The starting design was a nanobody directed at a four helix bundle protein from Bacteroidota, possibly one domain of a larger protein.

Target sequence: MSGKIERFEDLTCWQSARDLVKLVFIHSRQGELSHDWDMRSQLKRAALSSQNNIAEGFCRYYKNEFIRFLDIAQSSVGEIQSMCYNLEDLDYLPVEAIEEIRSKATETRSRTLGLIRYLSTGRKTSENNPNA

Starting nanobody: QVQLVESGGGLVQAGGSLRLSCAASGRGVIIEAIGWFRQAPGKERDIVAAIIGTGSSTYYADSVKGRFTISRDNAKNTVYLQMNSLKPEDTAVYYCNALWIPIGSIPPEQSWGQGTQVTVSS

This is the structural model for those sequences.
Amino acid sequence: MSGKIERFEDLTCWQSARDLVKLVFIHSRQGELSHDWDMRSQLKRAALSSQNNIAEGFCRYYKNEFIRFLDIAQSSVGEIQSMCYNLEDLDYLPVEAIEEIRSKATETRSRTLGLIRYLSTGRKTSENNPNA
Amino acid sequence: QVQLVESGGGLVQAGGSLRLSCAASGRGVIIEAIGWFRQAPGKERDIVAAIIGTGSSTYYADSVKGRFTISRDNAKNTVYLQMNSLKPEDTAVYYCNALWIPIGSIPPEQSWGQGTQVTVSS
Repeated sequence: MSGKIERFEDLTCWQSARDLVKLVFIHSRQGELSHDWDMRSQLKRAALSSQNNIAEGFCRYYKNEFIRFLDIAQSSVGEIQSMCYNLEDLDYLPVEAIEEIRSKATETRSRTLGLIRYLSTGRKTSENNPNA
Repeated sequence: QVQLVESGGGLVQAGGSLRLSCAASGRGVIIEAIGWFRQAPGKERDIVAAIIGTGSSTYYADSVKGRFTISRDNAKNTVYLQMNSLKPEDTAVYYCNALWIPIGSIPPEQSWGQGTQVTVSS
């Protein structure tokens, strides 16, 4: 019984999510964003949710639970991606800061979705053959 | 583009061993995961074992834990699956699969080998 390796730190999606949390927290202290408690709170929560759900899913015994938690994590990053448009529209942060968050969010979500697809490979629960 | 070539399949008696090899080739890519899937007749293809992430993290399906060992030889860019204590229910086509990212690209992609047959007779 070699169980799973107990190191979520080795997952690139977790590493990327950790970096996203750092960027969100650092940038939440600047610009007009620093004055909007509600927006700051939602960004921080979404970022932490992504990191923590990856780690929690990794600690689960069953593959389908891991996939489920990874799906929650990537959805939380999607919230950050959506809010990046609001940051831009409201001039809440310099463009460079917004692009830094957007780029890391895109990376985090891509790596998380890639791992979901890898773990789900061979399972065609809906239809297959989506030439994407 | 990652190309994967499997080898090492064959016919073996129950209780026996086989070692599968997967040679990976491709330039300008980062491999996020690489490992083995299998598909028995009438069943869905499912993961067997993989090396996931940047370190030495491994994943094993419950049905093979303790019997199968995945390893990687970075010098040969080859992944191995050592299969011990084989059972008839391990009979399947075994596929190497890699999850990879082209450098400068965001969406990870998957590549499959052609498959190698493993048959375990009683």

Numbering runs sequentially along each chain and follows no antibody scheme. All structures and binding effects here were computed, and none was measured.

The nanobody sat mainly against the target's last helix. Its Ala33, Phe37, Asn97, Leu99 and Gln110 surrounded target Tyr118, which also hydrogen-bonded to the backbone of binder Gly35. From CDR3, Leu99, Ile101 and Pro108 covered the target helix between Ser110 and Leu115, while binder Phe37, Gln110 and Trp112 met target Thr121 just beyond it. In CDR1, Glu32 hydrogen-bonded to target Thr12 and formed a salt bridge with target Arg111.

## Mutant 1: E32D/S56Y

My read on E32D/S56Y was a probable, plain gain in predicted affinity. The shorter Asp32 kept its hydrogen bond and packing with target Thr12, though the salt bridge to Arg111 dropped out. In CDR2, Ser56 had only grazed target Ile5 and Asp10, whereas the larger tyrosine lay against Lys4. That added surface may have helped, but neither substitution was tested alone. Both were carried forward as the running best.

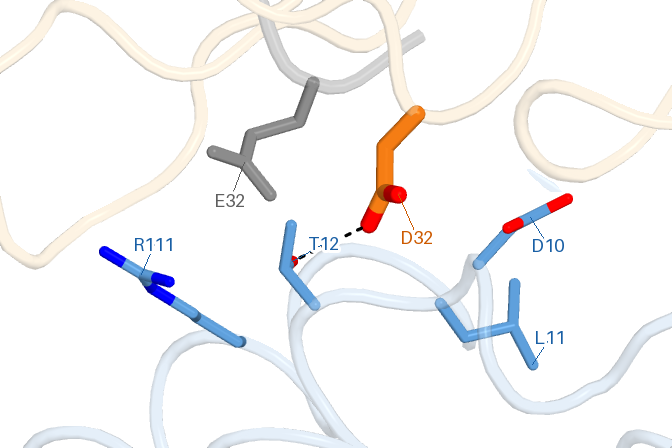
E32D beside target Asp10, Leu11, Thr12 and Arg111, with the old side chain gray, the new one orange and target residues blue. These views use one predicted model apiece and draw its polar contacts as dashes; the discussion ignores those that don't recur across predictions.

## Mutant 2: G53I

Scoring placed G53I far below the running best in predicted binding. Gly53 in CDR2 had just brushed target Leu11, and with isoleucine there the complex could not be modelled reliably. The position may lack room for a branched side chain, or the loop may need glycine's backbone freedom.

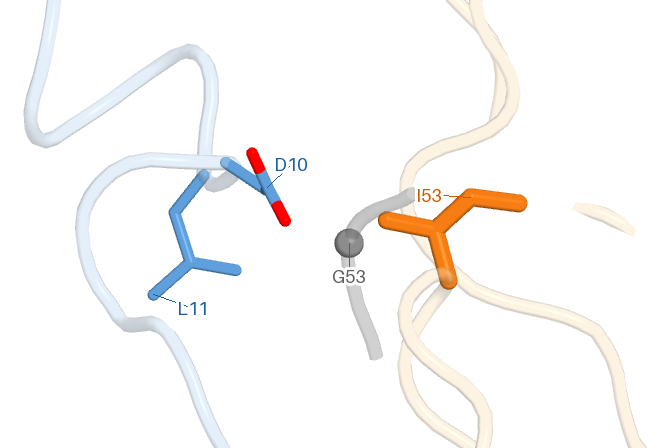
G53I near target Asp10 and Leu11.

## Mutant 3: L99I

The computed verdict on L99I was strongly destabilizing for binding. Leu99 had rested on target Gly114, Leu115 and Tyr118, but its isomer gave no dependable binding pose. Since size and hydrophobicity hardly changed, shape was the likely cause: isoleucine branches next to the backbone, where it may crowd a close fit.

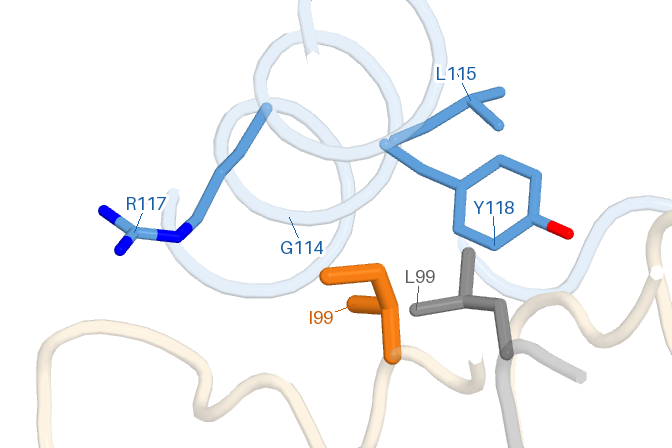
L99I with target Gly114, Leu115, Arg117 and Tyr118.

## Mutant 4: I52L

I read I52L as a large gain in predicted affinity. Ile52 in CDR2 had touched target Phe66, while leucine packed against Leu11. Around it, binder Thr54 and Tyr56 gained hydrogen bonds to target Asp10, and the Thr58 backbone gained one to Glu6, although binder Pro108 lost contact with target Arg111. Moving the branch point outward apparently let CDR2 settle against the target's N-terminal segment. This mutant became the running best.

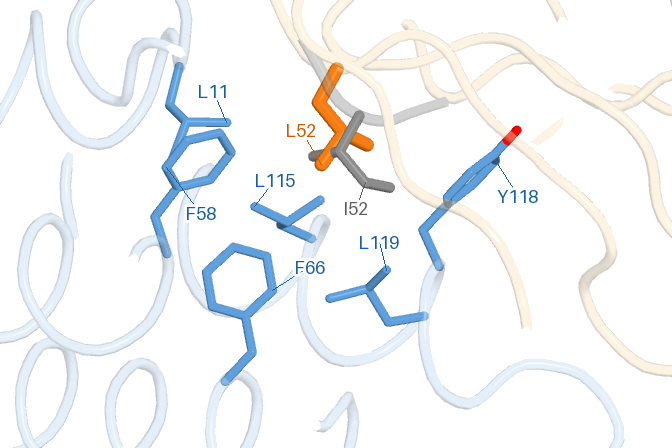
I52L among target Leu11, Phe58, Phe66, Leu115, Tyr118 and Leu119.

## Mutant 5: Y59F

Y59F scored level with the running best in modelled binding. The CDR2 ring still packed on target Lys63 and Leu119 and now also touched Phe66, while binder Lys65 gained a hydrogen bond to the target's Tyr61 backbone. The tyrosine hydroxyl seemed dispensable, but removing it brought no clear benefit, and the substitution was not adopted here.

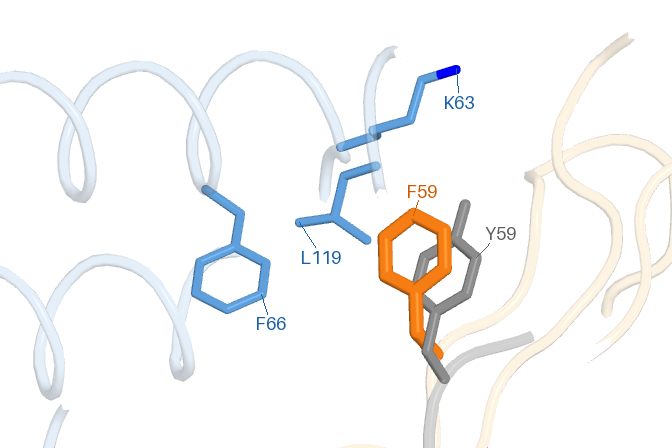
Y59F against target Lys63, Phe66 and Leu119.

## Mutant 6: Y59F/I101R/P108L

For Y59F/I101R/P108L, the predicted verdict was plainly stabilizing. Phe59 kept the tyrosine's contacts with target Lys63 and Leu119. In CDR3, Pro108 had touched target Ser110, whereas leucine covered Arg111 and Gly114, and the binder's Ile106 backbone gained a hydrogen bond to Ser110. Framework Asp62 and Lys65 also engaged target Tyr62 and Tyr61, respectively.

Arg101 replaced a marginal contact with a positive charge near target Arg111, and an intermittent salt bridge from binder Asp32 to that arginine was lost. Because Y59F alone had been neutral, the gain probably came from CDR3. Leu108 offered the easier chemical explanation, but it was never isolated. All three substitutions entered the running best.

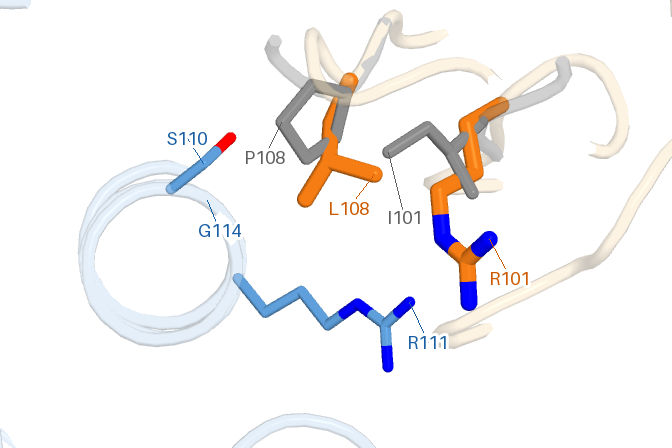
P108L and I101R beside target Ser110, Arg111 and Gly114.

## Mutant 7: S57L

My read on S57L was a large loss in expected affinity. Ser57 in CDR2 had hydrogen-bonded to the target's Arg7 backbone and to Asp10, while packing on Asp10 and Phe58. Leucine touched target Glu6, Leu11 and Phe58 but made none of those bonds, and the neighboring link from the binder's Thr58 backbone to Glu6 also went. Hydrophobic contact apparently could not replace a small hydroxyl fitted into this polar site.

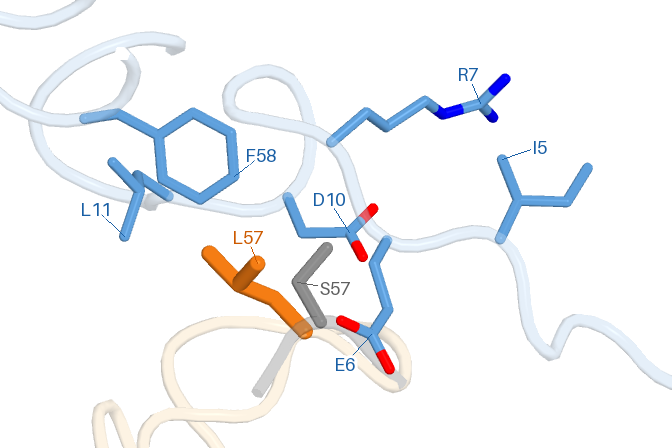
S57L among target Ile5, Glu6, Arg7, Asp10, Leu11 and Phe58.

## Mutant 8: L99F/R101Y/I106N

Scoring put L99F/R101Y/I106N far below the running best in predicted binding. Phe99 kept target Gly114 and Tyr118 and reached Arg117. Tyr101 packed on target Arg111 without the charge repulsion, and Asn106 added a backbone hydrogen bond to that residue but gave up isoleucine's packing on Thr106. Binder Gln110 also slipped off target Tyr118, and Leu52 off Phe66. The larger ring at 99 may have disturbed the seating, though the contacts did not single out a cause.

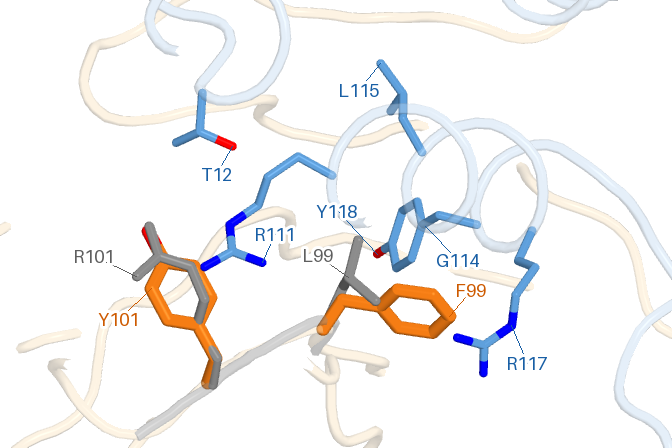
L99F and R101Y with target Thr12, Arg111, Gly114, Leu115, Arg117 and Tyr118.

## Mutant 9: Y56F/S57N/F59I

The modelled verdict on Y56F/S57N/F59I was strongly destabilizing. Phe56 packed on target Lys4 but lost the backbone hydrogen bond to Asp10. Asn57 held on to the target's Arg7 backbone and Phe58, yet it too let go of Asp10. Ile59 kept the ring's former partners, while the salt bridge from framework Asp46 to target Lys63 disappeared. The loss around Asp10 echoed S57L and suggested that polarity alone was not enough at 57, although the other substitutions may have contributed.

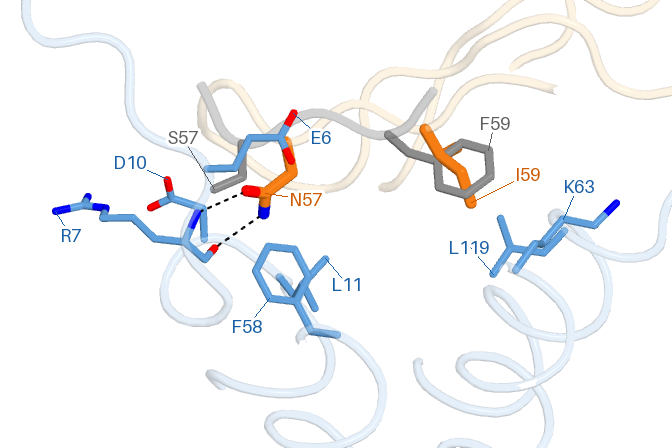
S57N and F59I with target Glu6, Arg7, Asp10, Leu11, Phe58, Lys63 and Leu119.

## Mutant 10: D32H/I34V/L99V

I read D32H/I34V/L99V as a steep drop in predicted affinity. No reliable pose emerged. The substitutions replaced the aspartate bonded to target Thr12, trimmed a CDR1 residue at the fringe of Tyr118, and changed the leucine lying on Gly114 and Tyr118. Valine branches next to the backbone as isoleucine does, so L99V was a plausible cause, though not an isolated one.

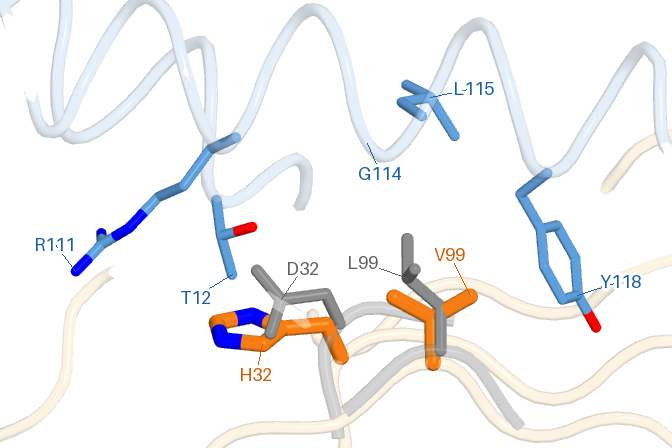
D32H and L99V, laid onto the earlier design's pose, with target Thr12, Arg111, Gly114, Leu115 and Tyr118.

## Mutant 11: Y56R/F59W/L108N

Y56R/F59W/L108N scored plainly below the running best in computed binding. Arg56 kept the backbone bond to target Asp10 and added packing on Ile5. Trp59 stayed on target Lys63 but traded Leu119 for Phe66, and binder Ser57 lost contact with target Phe58. Asn108 only skimmed the helix where leucine had covered Arg111 and Gly114. That fitted a preference for hydrophobic bulk at 108, but the shifts in CDR2 could also have been responsible.

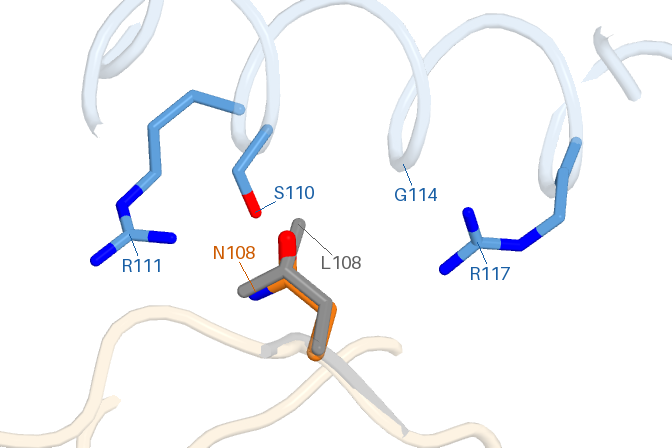
L108N near target Ser110, Arg111, Gly114 and Arg117.

## Mutant 12: T54H/S57E/L108F

The predicted verdict on T54H/S57E/L108F was heavily destabilizing. The model found no trustworthy pose. Thr54 had hydrogen-bonded to the target's Asp10 backbone and to Gln15, Ser57 to Arg7 and Asp10, and Leu108 had lain on the last helix. All three became larger, and glutamate at 57 would probably have brought negative charge close to target Asp10 and Glu6. Their separate effects remained unknown.

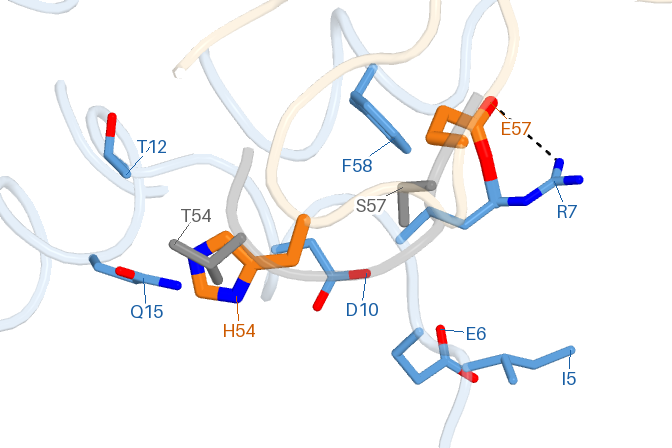
S57E and T54H with target Ile5, Glu6, Arg7, Asp10, Thr12, Gln15 and Phe58.

## Mutant 13: L52I/S57L/L99V

My read on L52I/S57L/L99V was a large loss in modelled affinity. The mutant could not be placed on the target with confidence. It reversed the favorable substitution at 52, where leucine now contacted target Leu11 and Phe66. It also removed the Ser57 hydroxyl and again put valine over target Gly114 and Tyr118, so earlier results cast suspicion on each change.

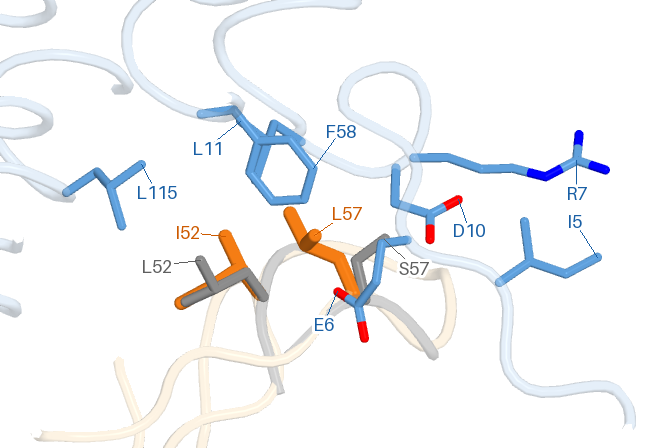
S57L and L52I, laid onto the earlier design's pose, with target Ile5, Glu6, Arg7, Asp10, Leu11, Phe58 and Leu115.

## Mutant 14: D32S/T58I/A98Q

Scoring left D32S/T58I/A98Q far below the running best in predicted binding. Its pose was too uncertain to read new contacts from. Asp32 had bonded to target Thr12, and Thr58 to target Glu6 through both backbone and hydroxyl, which isoleucine could not fully reproduce. Ala98 in CDR3 had scarcely touched target Tyr118, so glutamine may instead have disturbed the nanobody's own packing. No one substitution could be blamed.

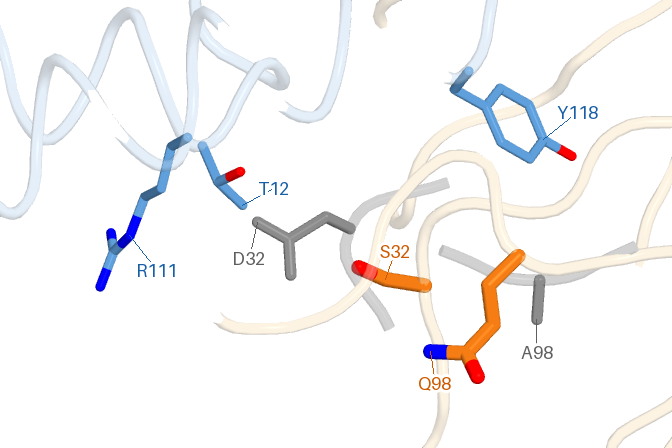
D32S and A98Q, laid onto the earlier design's pose, with target Thr12, Arg111 and Tyr118.

## Mutant 15: L99M/I106G

For L99M/I106G, the computed verdict was strongly destabilizing. Met99 retained leucine's contacts with target Gly114 and Tyr118. Gly106, however, made no lasting contact, whereas isoleucine had packed on target Thr106 and bonded to Ser110 through its backbone. Binder Leu108 also came off target Arg111, and Gln110 off Tyr118, although Asp32 and Arg101 gained contact with Arg111. Glycine may have loosened CDR3, but methionine's share could not be separated.

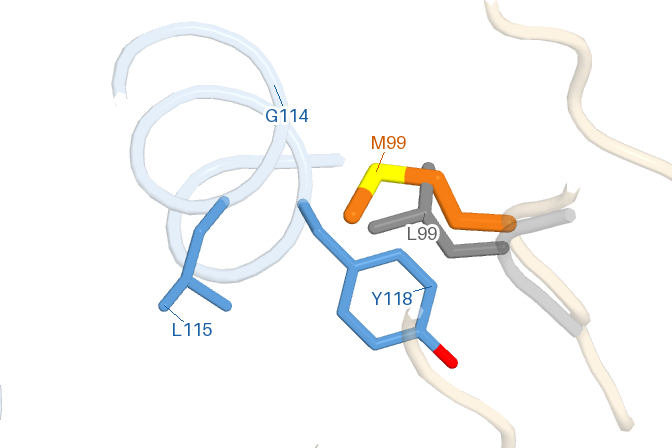
L99M against target Gly114, Leu115 and Tyr118.

## Mutant 16: I34W/G55R

I read I34W/G55R as a large fall in expected affinity. Trp34 made no more of target Tyr118 than isoleucine had. Gly55 had grazed target Asp10, and arginine packed against it but came close to the like-charged Arg7. Binder Thr54 lost its hydrogen bond to target Gln15, and the Thr58 backbone lost its bond to Glu6. Repulsion, a distorted CDR2 or tryptophan's bulk within the nanobody could each have contributed.

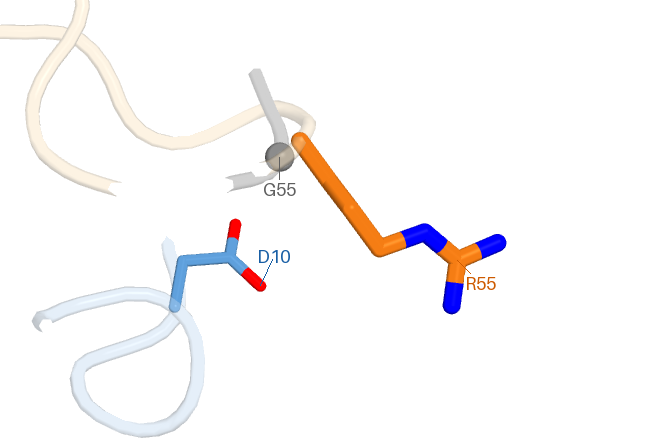
G55R next to target Asp10.

## Mutant 17: Q110R

Q110R scored far below the running best in predicted binding. Arginine still packed on target Tyr118 but lost glutamine's hydrogen bond to Thr121, and framework Glu44 came away from target Lys124. New contacts elsewhere, including one between the backbones of binder Arg45 and target Gly122, did not compensate. A neutral amide probably suited this site better than a longer cation, given the nearby target Arg117 and Arg123.

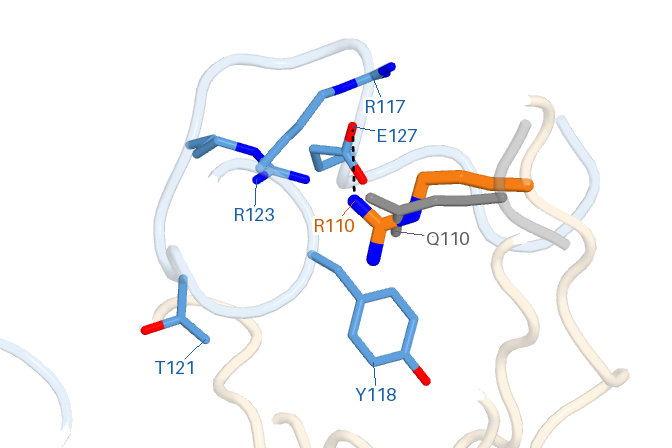
Q110R with target Arg117, Tyr118, Thr121, Arg123 and Glu127.

## Mutant 18: G35A

The modelled verdict on G35A was strongly destabilizing. The Gly35 backbone had hydrogen-bonded to target Tyr118, and adding just a methyl group left no credible pose. Glycine's lack of a side chain probably made the room that the tyrosine needed to reach the backbone.

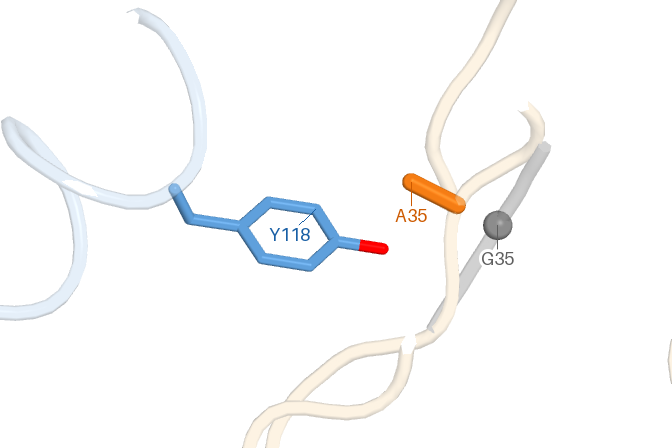
G35A, laid onto the earlier design's pose, beside target Tyr118.

## The overall best design

The best design was mutant 6, which carried E32D/I52L/S56Y/Y59F/I101R/P108L. Its predicted binding was far better than that of the start, and its interface was modelled with confidence.

Final sequence: QVQLVESGGGLVQAGGSLRLSCAASGRGVIIDAIGWFRQAPGKERDIVAAILGTGYSTFYADSVKGRFTISRDNAKNTVYLQMNSLKPEDTAVYYCNALWRPIGSIPLEQSWGQGTQVTVSS

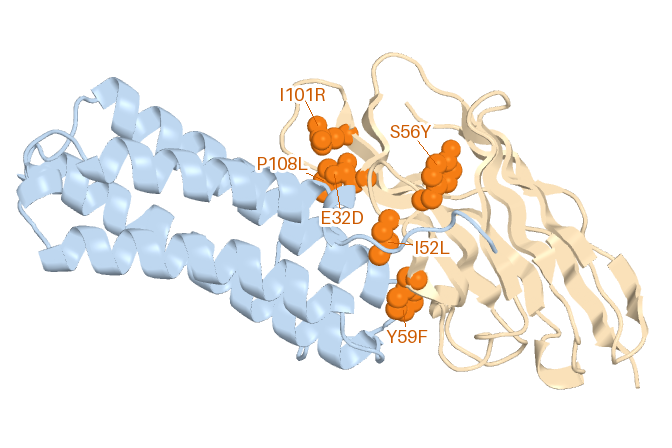
The whole final complex, with the target pale blue, the binder pale orange and the side chains that differ from the start as orange spheres.

## What this target wants

The predictions favored a close fit around target Tyr118. On the binder, that meant glycine at 35, leucine at 99 and glutamine at 110, which also bonded to target Thr121. Binder Phe37, Ile47 and Asn97 completed this site but were never varied. Along the same helix, the models leaned toward hydrophobic side chains at binder positions 106 and 108, though only from combined substitutions.

At the target's N-terminal segment, the predictions favored binder Leu52 against Leu11 and Phe66, glycine at 53, and serine at 57 bonding to Arg7 and Asp10. Binder Thr54, Thr58 and Asp32 supplied further hydrogen bonds, with less certain individual value. Tyrosine and phenylalanine served about equally at binder position 59, against target Lys63 and Leu119.

The changes to avoid, by these predictions, were side chains added at Gly35 or Gly53, branching next to the backbone at 52 or 99, anything larger than serine at 57, and arginine at 110.